This site asks a binder to cover greasy and charged surface at once. The target, a DUF4129 domain-containing protein, sets aliphatic and aromatic side chains among acids, bases and exposed backbone groups. A partner has to bury the former without stripping water from polar atoms that it cannot pair.

Target sequence: MAKKKKQKKKKKGPEINVKERLQNVKVLVETNRSKEAIAYIYLVYDDLINNKFNKPRLVHQTIREYAIKCVNELEKSLKPELVYPFIKKIEDIIYGGIEPTNKELNFAIDLFSNLYRDITGNNLSFTL

Starting design, a 94-residue minibinder: SEEEEKAVEELLKKFEELAIKLDKGEISLDELAEAVADLFDELLEKLGKVSAPLLFSIYFEMAEIVRKKIKDKDKRKRIRSMLLYIVKDVERAQ

This is the structural model for those sequences.
């Protein structure tokens, strides 16, 4: 009789299938919804930070407050020269309501790819 | 679909009413967060599942309501950040 292995309680959000979630980014871009695509990239970023470092964003915490806290506490893994331009772009889209150009979209994806590598140690396998 | 469009329109109408109440000081940010979570629960009950593209469409419609109805710049930032938090939770829960 095989013993059933004890399964560790699982937080579904932090252990994210990044490839699957990034397909939503591709769908949004292909349907001319690039500002939504950039907003979704932020949610993947948020989940990666929480997954890797067990540091959730609080419900009333602004995106910038969270970014500053994370950089200050995780400076080996989160370079300010990548995080702050990334968060600035996210804020411009979320608050400004301006549809990003393809160049701006690619810039945000490039920043995210570098952050992904720094956070996980793996290259991001994703193309638009 | 027509069913999705109707459910989303009702959610957005209810959110607009909540945003107006928040701007008047009739409800708090905590009360708004709770009410918005209830709106998404209601949406999921009606539709069963809501795609990520649809969730972000709803987010940006709500963000536009916030821009139009909430005068305080700091409150607008906090509400939009809160809406992203809720959208993430909804997307994750599915």

Every structure and outcome here is predicted by computation, and none has been measured.

The binder works mostly through its third and fourth helices. Helix 3 lays Phe56 and Phe60 against the target helix that carries Glu36 and Ala39. Helix 4 runs from the target's Tyr95, past the loop from Arg57 to Thr62, to Asp47 and Arg21. Each step makes one or more swaps in the best design so far and is judged against it.

## Step 1: Positions 24, 56 and 63

With K24N/F56A/A63R, predicted affinity decreases, and the swaps are dropped. The binder's Phe56 in helix 3 normally rests on the target's Glu36, Ala39, Tyr40 and Leu43, while its Lys24 and Ala63 have no lasting contact. The variant cannot be placed on the target with confidence, so there are no new contacts to read, and no one swap can be blamed.

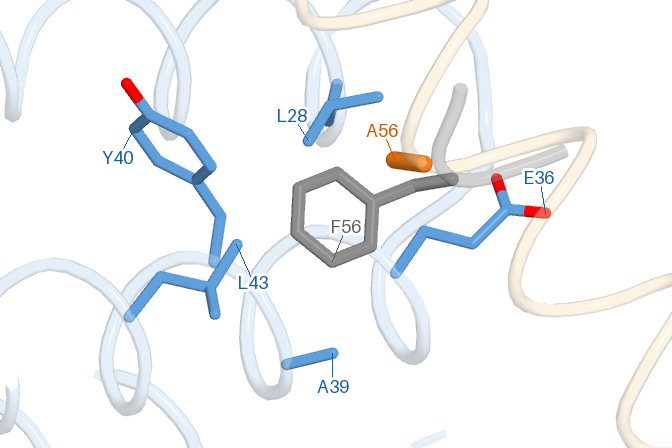
F56A, with the old side chain in gray, the new one in orange, and the target's Leu28, Glu36, Ala39, Tyr40 and Leu43 in blue. These views use one predicted model apiece and draw its polar contacts as dashes; some don't hold up in repeat predictions, and the text doesn't count them.

## Step 2: Position 59

Y59F increases predicted affinity and is kept. Either ring packs from helix 3 against the target's Ile94, so the difference is just a hydroxyl. Plausibly a wholly nonpolar ring suits this aliphatic neighbor because it has no polar group to desolvate. The gain comes even though the binder's Ser81 loses its hydrogen bond to the target's Tyr95.

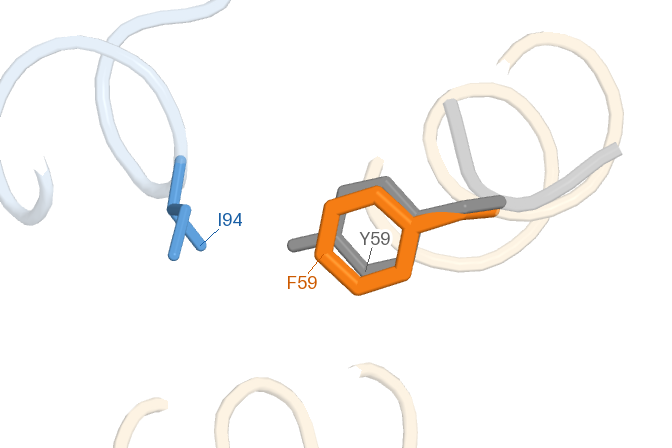
Y59F beside the target's Ile94.

## Step 3: Position 80

After R80Y the design is more likely to bind, by the model, and the tyrosine stays. Both side chains reach from helix 4 to the target's Ile94 and Tyr95, but a rigid aromatic ring probably covers that pair better than a flexible, charged chain. The binder's Arg67 also picks up a hydrogen bond to the backbone of Ile94.

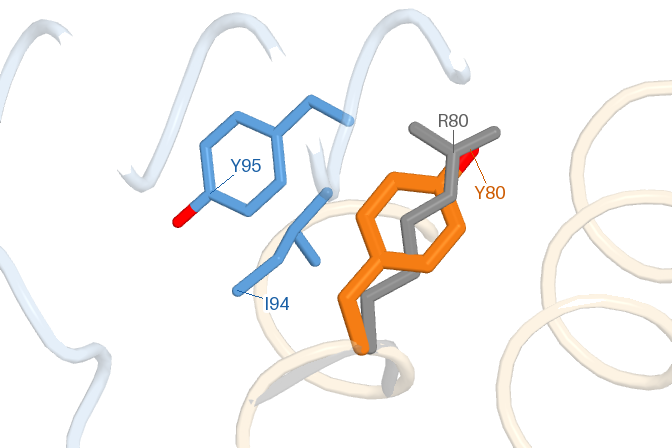
R80Y with the target's Ile94 and Tyr95.

## Step 4: Positions 29, 56 and 82

Predicted affinity is lower with L29M/F56W/M82R, so the set is discarded. On the binder, Trp56 covers the same target residues as the phenylalanine, and Arg82 turns a glancing touch on the target's Val59 into packing and a hydrogen bond to its backbone. In helix 2, however, Met29 gives up leucine's faint contact with the target's His60, and the binder's Asp30 loses its hydrogen bond to that histidine. The effects of the three swaps cannot be separated.

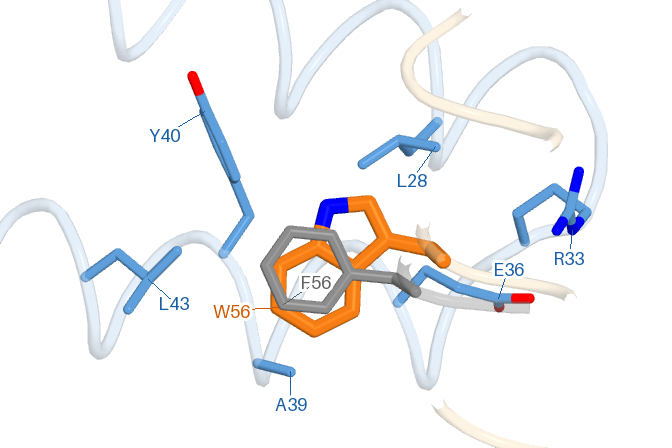
F56W among the target's Glu36, Ala39, Tyr40 and Leu43.

## Step 5: Position 81

S81D raises predicted affinity and joins the best design so far. In helix 4, serine already packs on the target's Thr62, accepts or donates a hydrogen bond at the backbone of Ile63, and bonds through its own backbone to Arg57. Aspartate keeps all this, adds packing on Ile63 and Tyr95, and hydrogen-bonds to Tyr95. Its carboxylate seems well sized to span these polar groups. The bond from the binder's Asp30 to the target's His60 disappears here too, so that bond is apparently dispensable.

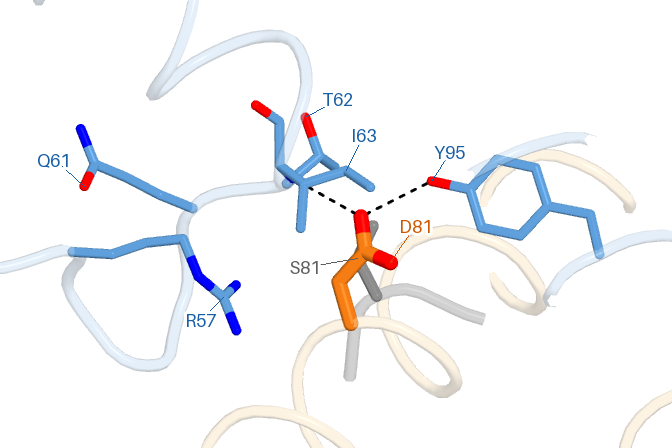
S81D with the target's Arg57, Gln61, Thr62, Ile63 and Tyr95.

## Step 6: Position 45

E45R leaves predicted affinity about where it was and is not adopted. Neither side chain at this helix 2 position holds a contact with the target, which probably explains why reversing the charge matters so little. The binder's Ala52 comes away from the target's Tyr40 at no evident cost.

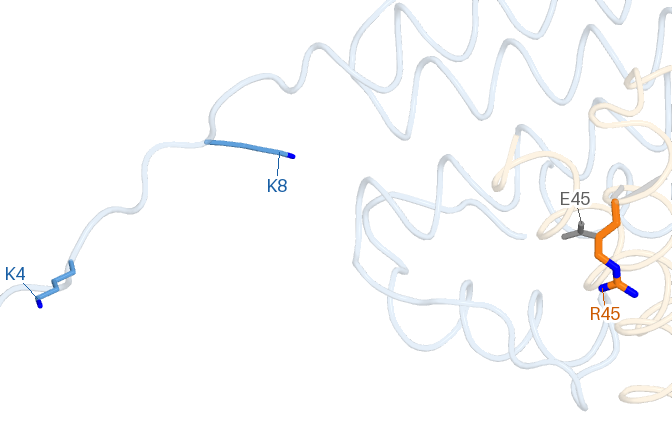
E45R, shown with the target's Lys4 and Lys8.

## Step 7: Position 56

With F56A alone, predicted affinity is essentially unchanged, and phenylalanine stays for now. Alanine retains the target's Glu36 but no longer reaches Ala39, Tyr40 or Leu43, while the binder's Leu84 gains packing on the target's Ile94. The ring looks central to the interface, yet in this background it appears to add little overall.

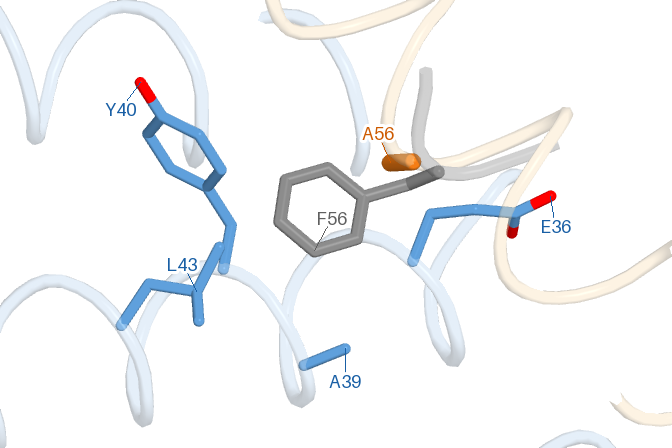
F56A facing the target's Glu36, Ala39, Tyr40 and Leu43.

## Step 8: Position 80

The reversion Y80R makes the design less likely to bind, by the model, so tyrosine is retained. Arginine now packs on the target's Tyr95 but misses Ile94. The binder's Arg67 also loses its bond to the Ile94 backbone, Asp81 its packing on Tyr95, and Ala52 its packing on Tyr40. Together with step 3, this suggests that the ring helps seat its neighbors as well as itself.

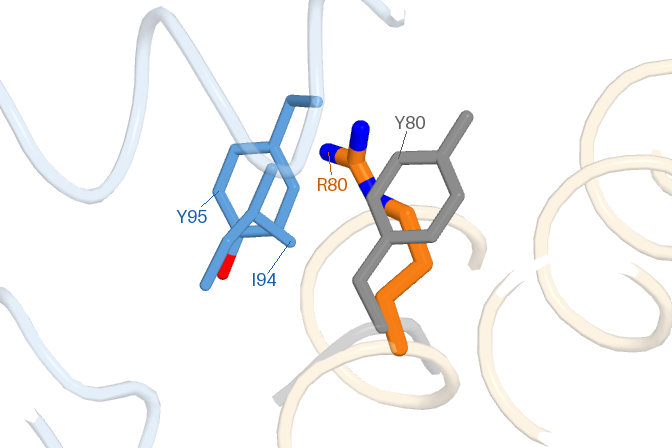
Y80R next to the target's Ile94 and Tyr95.

## Step 9: Positions 37, 77 and 85

Predicted affinity falls sharply with A37L/K77D/Y85H, and none of it is kept. In helix 4, the binder's Lys77 ordinarily lies on the target's Tyr95 and its Tyr85 on Arg57, Leu58 and Val59, whereas Ala37 in helix 2 is off the interface. No reliable pose emerges for the variant. Shorter, more polar side chains could weaken both helix 4 contacts, but the larger leucine might equally disturb the binder's own fold.

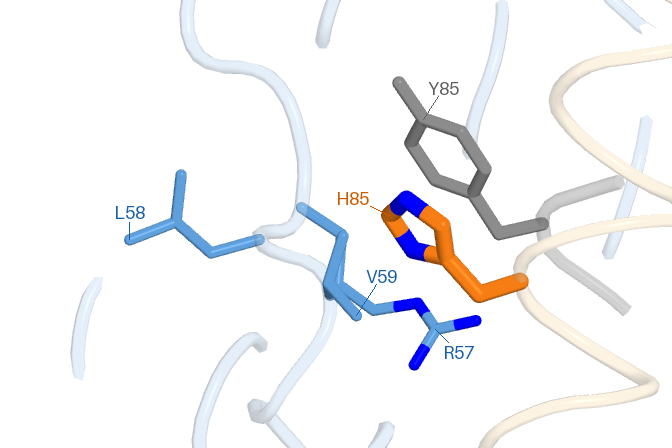
Y85H with the target's Arg57, Leu58 and Val59.

## Step 10: Position 53

P53L makes no appreciable difference to predicted affinity and is set aside. Leucine, early in helix 3, preserves proline's packing on the target's Leu28 and its backbone hydrogen bond to Arg33. It also reaches Val27, and the binder's Ala52 meets the target's Asn24. These extra contacts bring no detectable benefit.

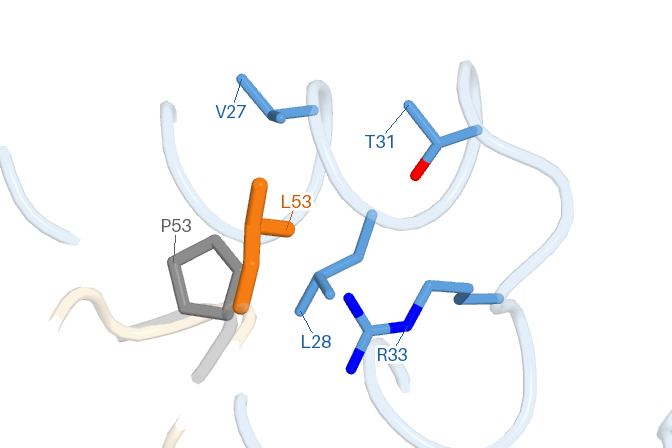
P53L near the target's Val27, Leu28, Thr31 and Arg33.

## Step 11: Position 92

R92P causes a large decrease in predicted affinity and is rejected. The arginine near the end of helix 4 forms a salt bridge with the target's Asp47; proline packs on Tyr40 instead, and the whole pose shifts. The binder's Glu91 loses both its hydrogen bond and its packing with Tyr40, and Ala52 leaves that ring too. Proline has no amide hydrogen and restricts the backbone, so it probably distorts the helix end as well as removing the salt bridge.

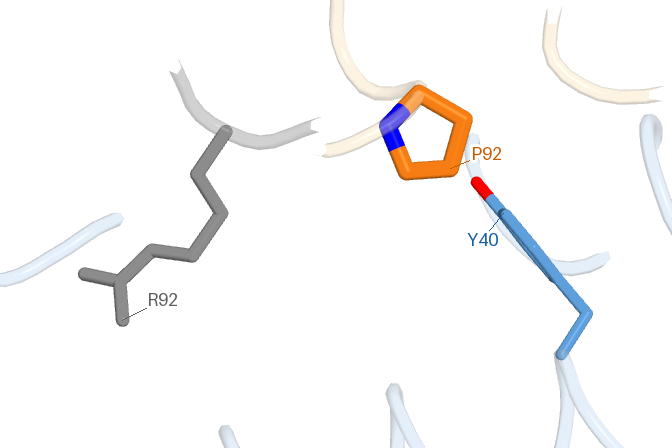
R92P by the target's Tyr40, with the old binder laid onto the new pose.

## Step 12: Position 54

The design is about as likely to bind with L54Y, by the model, so leucine remains. It has no persistent target contact from its place in helix 3, and tyrosine only grazes the target's Arg33. The binder's Ser57 gains a hydrogen bond to that arginine, but such an addition at the rim seems to count for little.

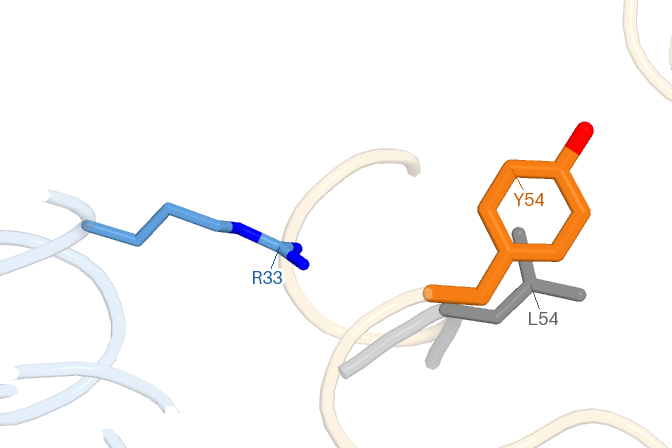
L54Y alongside the target's Arg33.

## Step 13: Positions 81, 88 and 93

Predicted affinity holds roughly level with D81G/K88R/A93S, and these helix 4 swaps are not carried forward. Glycine loses aspartate's contacts with the target's Thr62, Ile63 and Tyr95, keeping only its backbone bond to Arg57. The binder's Arg88 preserves lysine's salt bridge to Asp46 and packing on Leu43, and now packs on Asp47 in place of Asp46; Ser93 makes no lasting contact. The binder's Met82 and Leu84 settle onto the target's Val59 and Ile94, respectively. These gains may offset the loss, so aspartate is useful without being indispensable.

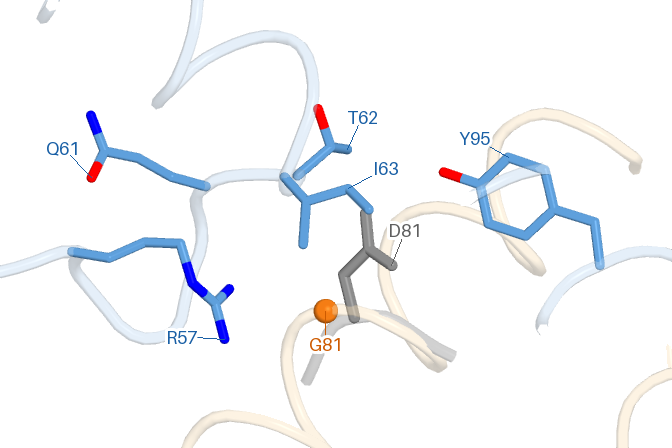
D81G with the target's Arg57, Gln61, Thr62, Ile63 and Tyr95.

## Step 14: Position 44

L44I has a negligible effect on predicted affinity and is left out. It exchanges one hydrophobic isomer for another in helix 2, where neither engages the target consistently, so the interface presumably has little to respond to.

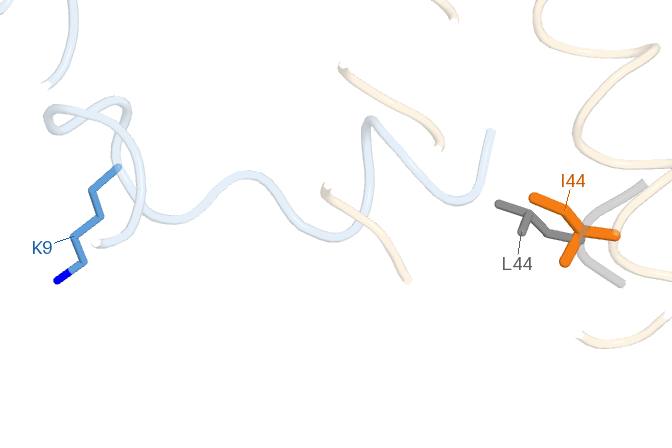
L44I, shown with the target's Lys9.

## Step 15: Position 57

Predicted affinity is higher with S57I, which enters the best design so far. The helix 3 serine only brushes the target's Arg33 and Glu36, whereas isoleucine packs properly on Arg33. An arginine offers a stretch of hydrocarbon below its charged tip, and a branched aliphatic side chain may exploit that. The gain survives the loss of the backbone bond from the binder's Pro53 to Arg33, and of the packing of its Leu84 on the target's Leu43.

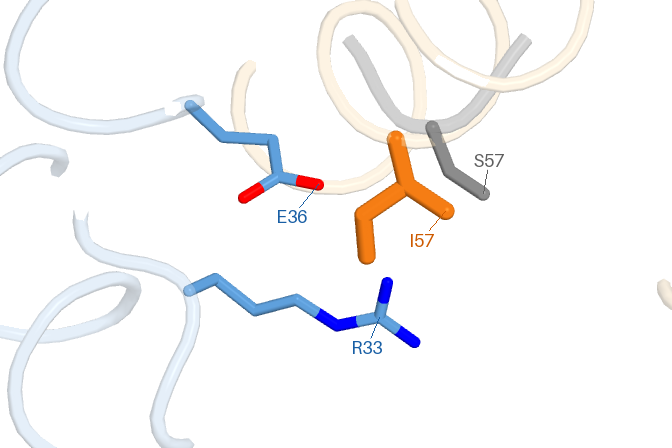
S57I with the target's Arg33 and Glu36.

## Step 16: Positions 81, 92 and 93

D81S/R92W/A93Q makes the design far less likely to bind, by the model, and is abandoned. Back as serine, the binder's position 81 loses its contacts with the target's Tyr95 and its packing on Ile63. Farther along helix 4, Trp92 trades arginine's current contact, with the target's Pro14, for packing and a hydrogen bond on Asp47, while Gln93 stays clear. Undoing step 5 probably contributes, but glycine was tolerated in step 13, and the contacts do not account for so large a drop.

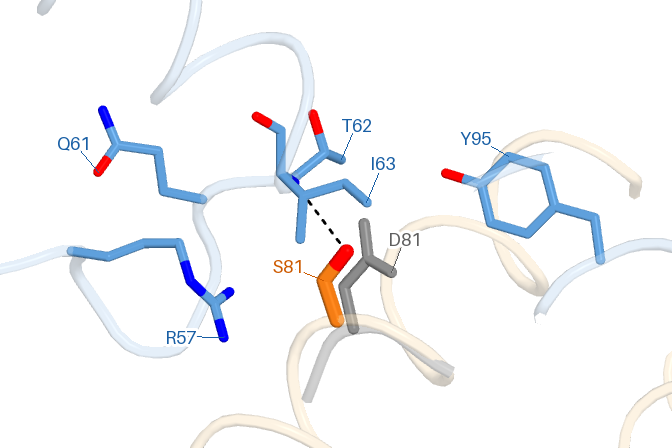
D81S with the target's Arg57, Gln61, Thr62, Ile63 and Tyr95.

## Step 17: Position 82

With M82S, predicted affinity decreases, so methionine is kept. Both residues make only marginal contact with the target's Val59, leaving the result unexplained by the interface. Methionine favors a helix more than serine does and may help support helix 4, though that is conjecture.

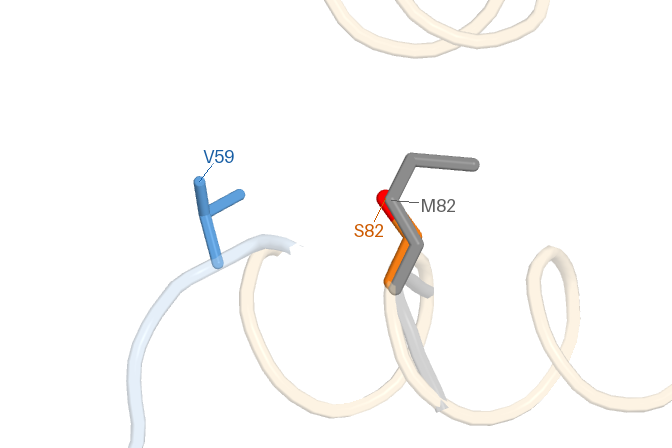
M82S near the target's Val59.

## Step 18: Positions 56, 63 and 92

Predicted affinity increases with F56A/A63R/R92N, and all three swaps are carried forward. As before, the binder's Ala56 touches only the target's Glu36. Arg63 reaches from helix 3, where alanine had no steady contact, and hydrogen-bonds to the backbone of the target's Ile94 and Tyr95, taking over from the binder's Arg67. A guanidinium is well suited to the carbonyls exposed at such a helix end. Asn92 leaves the target's Pro14 and hydrogen-bonds to Asp47, while the binder's Lys88 gains packing on Asp47 and its Leu84 moves from Tyr42 to Leu43.

F56A was neutral alone, which points toward the other swaps or the combination. Yet F56A and A63R were also part of the loss in step 1, so their effect seems to depend on the rest of the sequence.

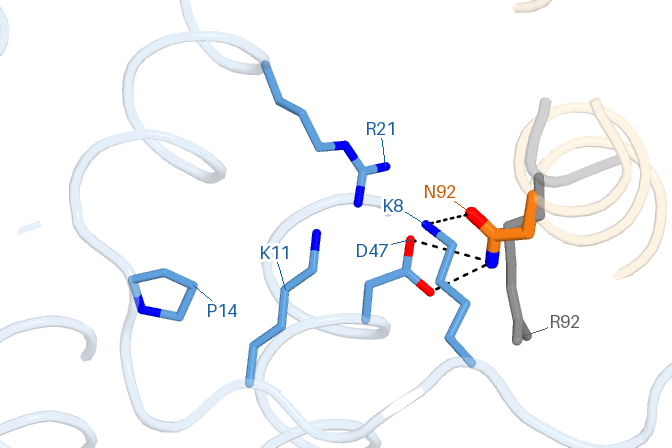
R92N with the target's Pro14, Arg21 and Asp47.

## Step 19: Position 91

E91Y lowers predicted affinity and is not retained. The helix 4 glutamate forms a salt bridge with the target's Arg21 and both packs on and hydrogen-bonds to Tyr40, although it sits close to the like charge of Asp47. Tyrosine removes that repulsion but merely packs on Arg21. The polar pairing is apparently worth more, even with the binder's Leu84 and Lys88 gaining contacts on the target's Tyr42 and Leu43, respectively.

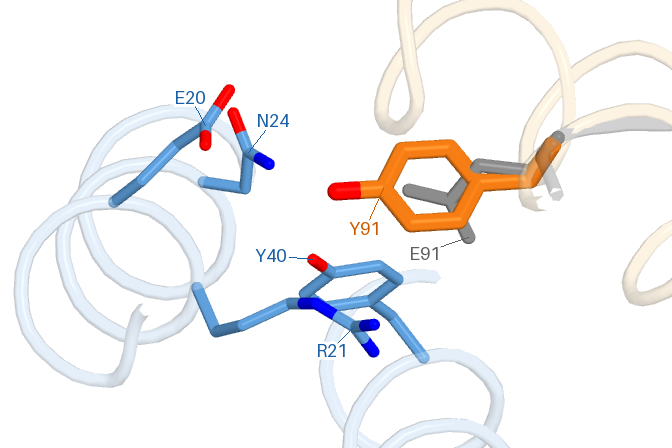
E91Y among the target's Glu20, Arg21, Asn24 and Tyr40.

## What this target wants

The best design overall comes from step 18 and carries F56A/S57I/Y59F/A63R/R80Y/S81D/R92N. Its interface is modelled with confidence, and its predicted affinity is far higher than that of the start.

Final design: SEEEEKAVEELLKKFEELAIKLDKGEISLDELAEAVADLFDELLEKLGKVSAPLLAIIFFEMREIVRKKIKDKDKRKRIYDMLLYIVKDVENAQ

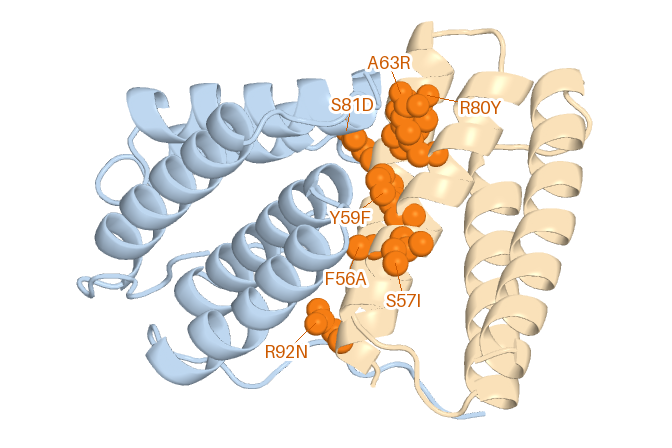
The final complex, with the target in pale blue, the binder in pale orange and the side chains that differ from the start as orange spheres.

The predictions favor aromatic cover for the target's Ile94 and Tyr95, supplied by phenylalanine at binder position 59 and tyrosine at 80. They also favor aspartate at 81, between the target's Thr62, Ile63 and Tyr95, an aliphatic side chain at 57 against Arg33, and glutamate at 91 for Arg21 and Tyr40. Single swaps support each of these. Arginine at 63, for the backbone of Ile94 and Tyr95, and asparagine at 92, for Asp47, are favored only as part of a set, in which position 56 can be as small as alanine.

The binder's Phe60, Lys77, Arg78, Leu84, Tyr85 and Lys88 also carry the modelled interface. None was changed alone, so keeping them is prudent, though their individual worth is unknown.

The predictions argue against proline at binder position 92, arginine at 80, serine at 82 and tyrosine at 91. Nor do they reward every added contact: larger side chains at 53 and 54 reach more of the target with no gain in predicted affinity.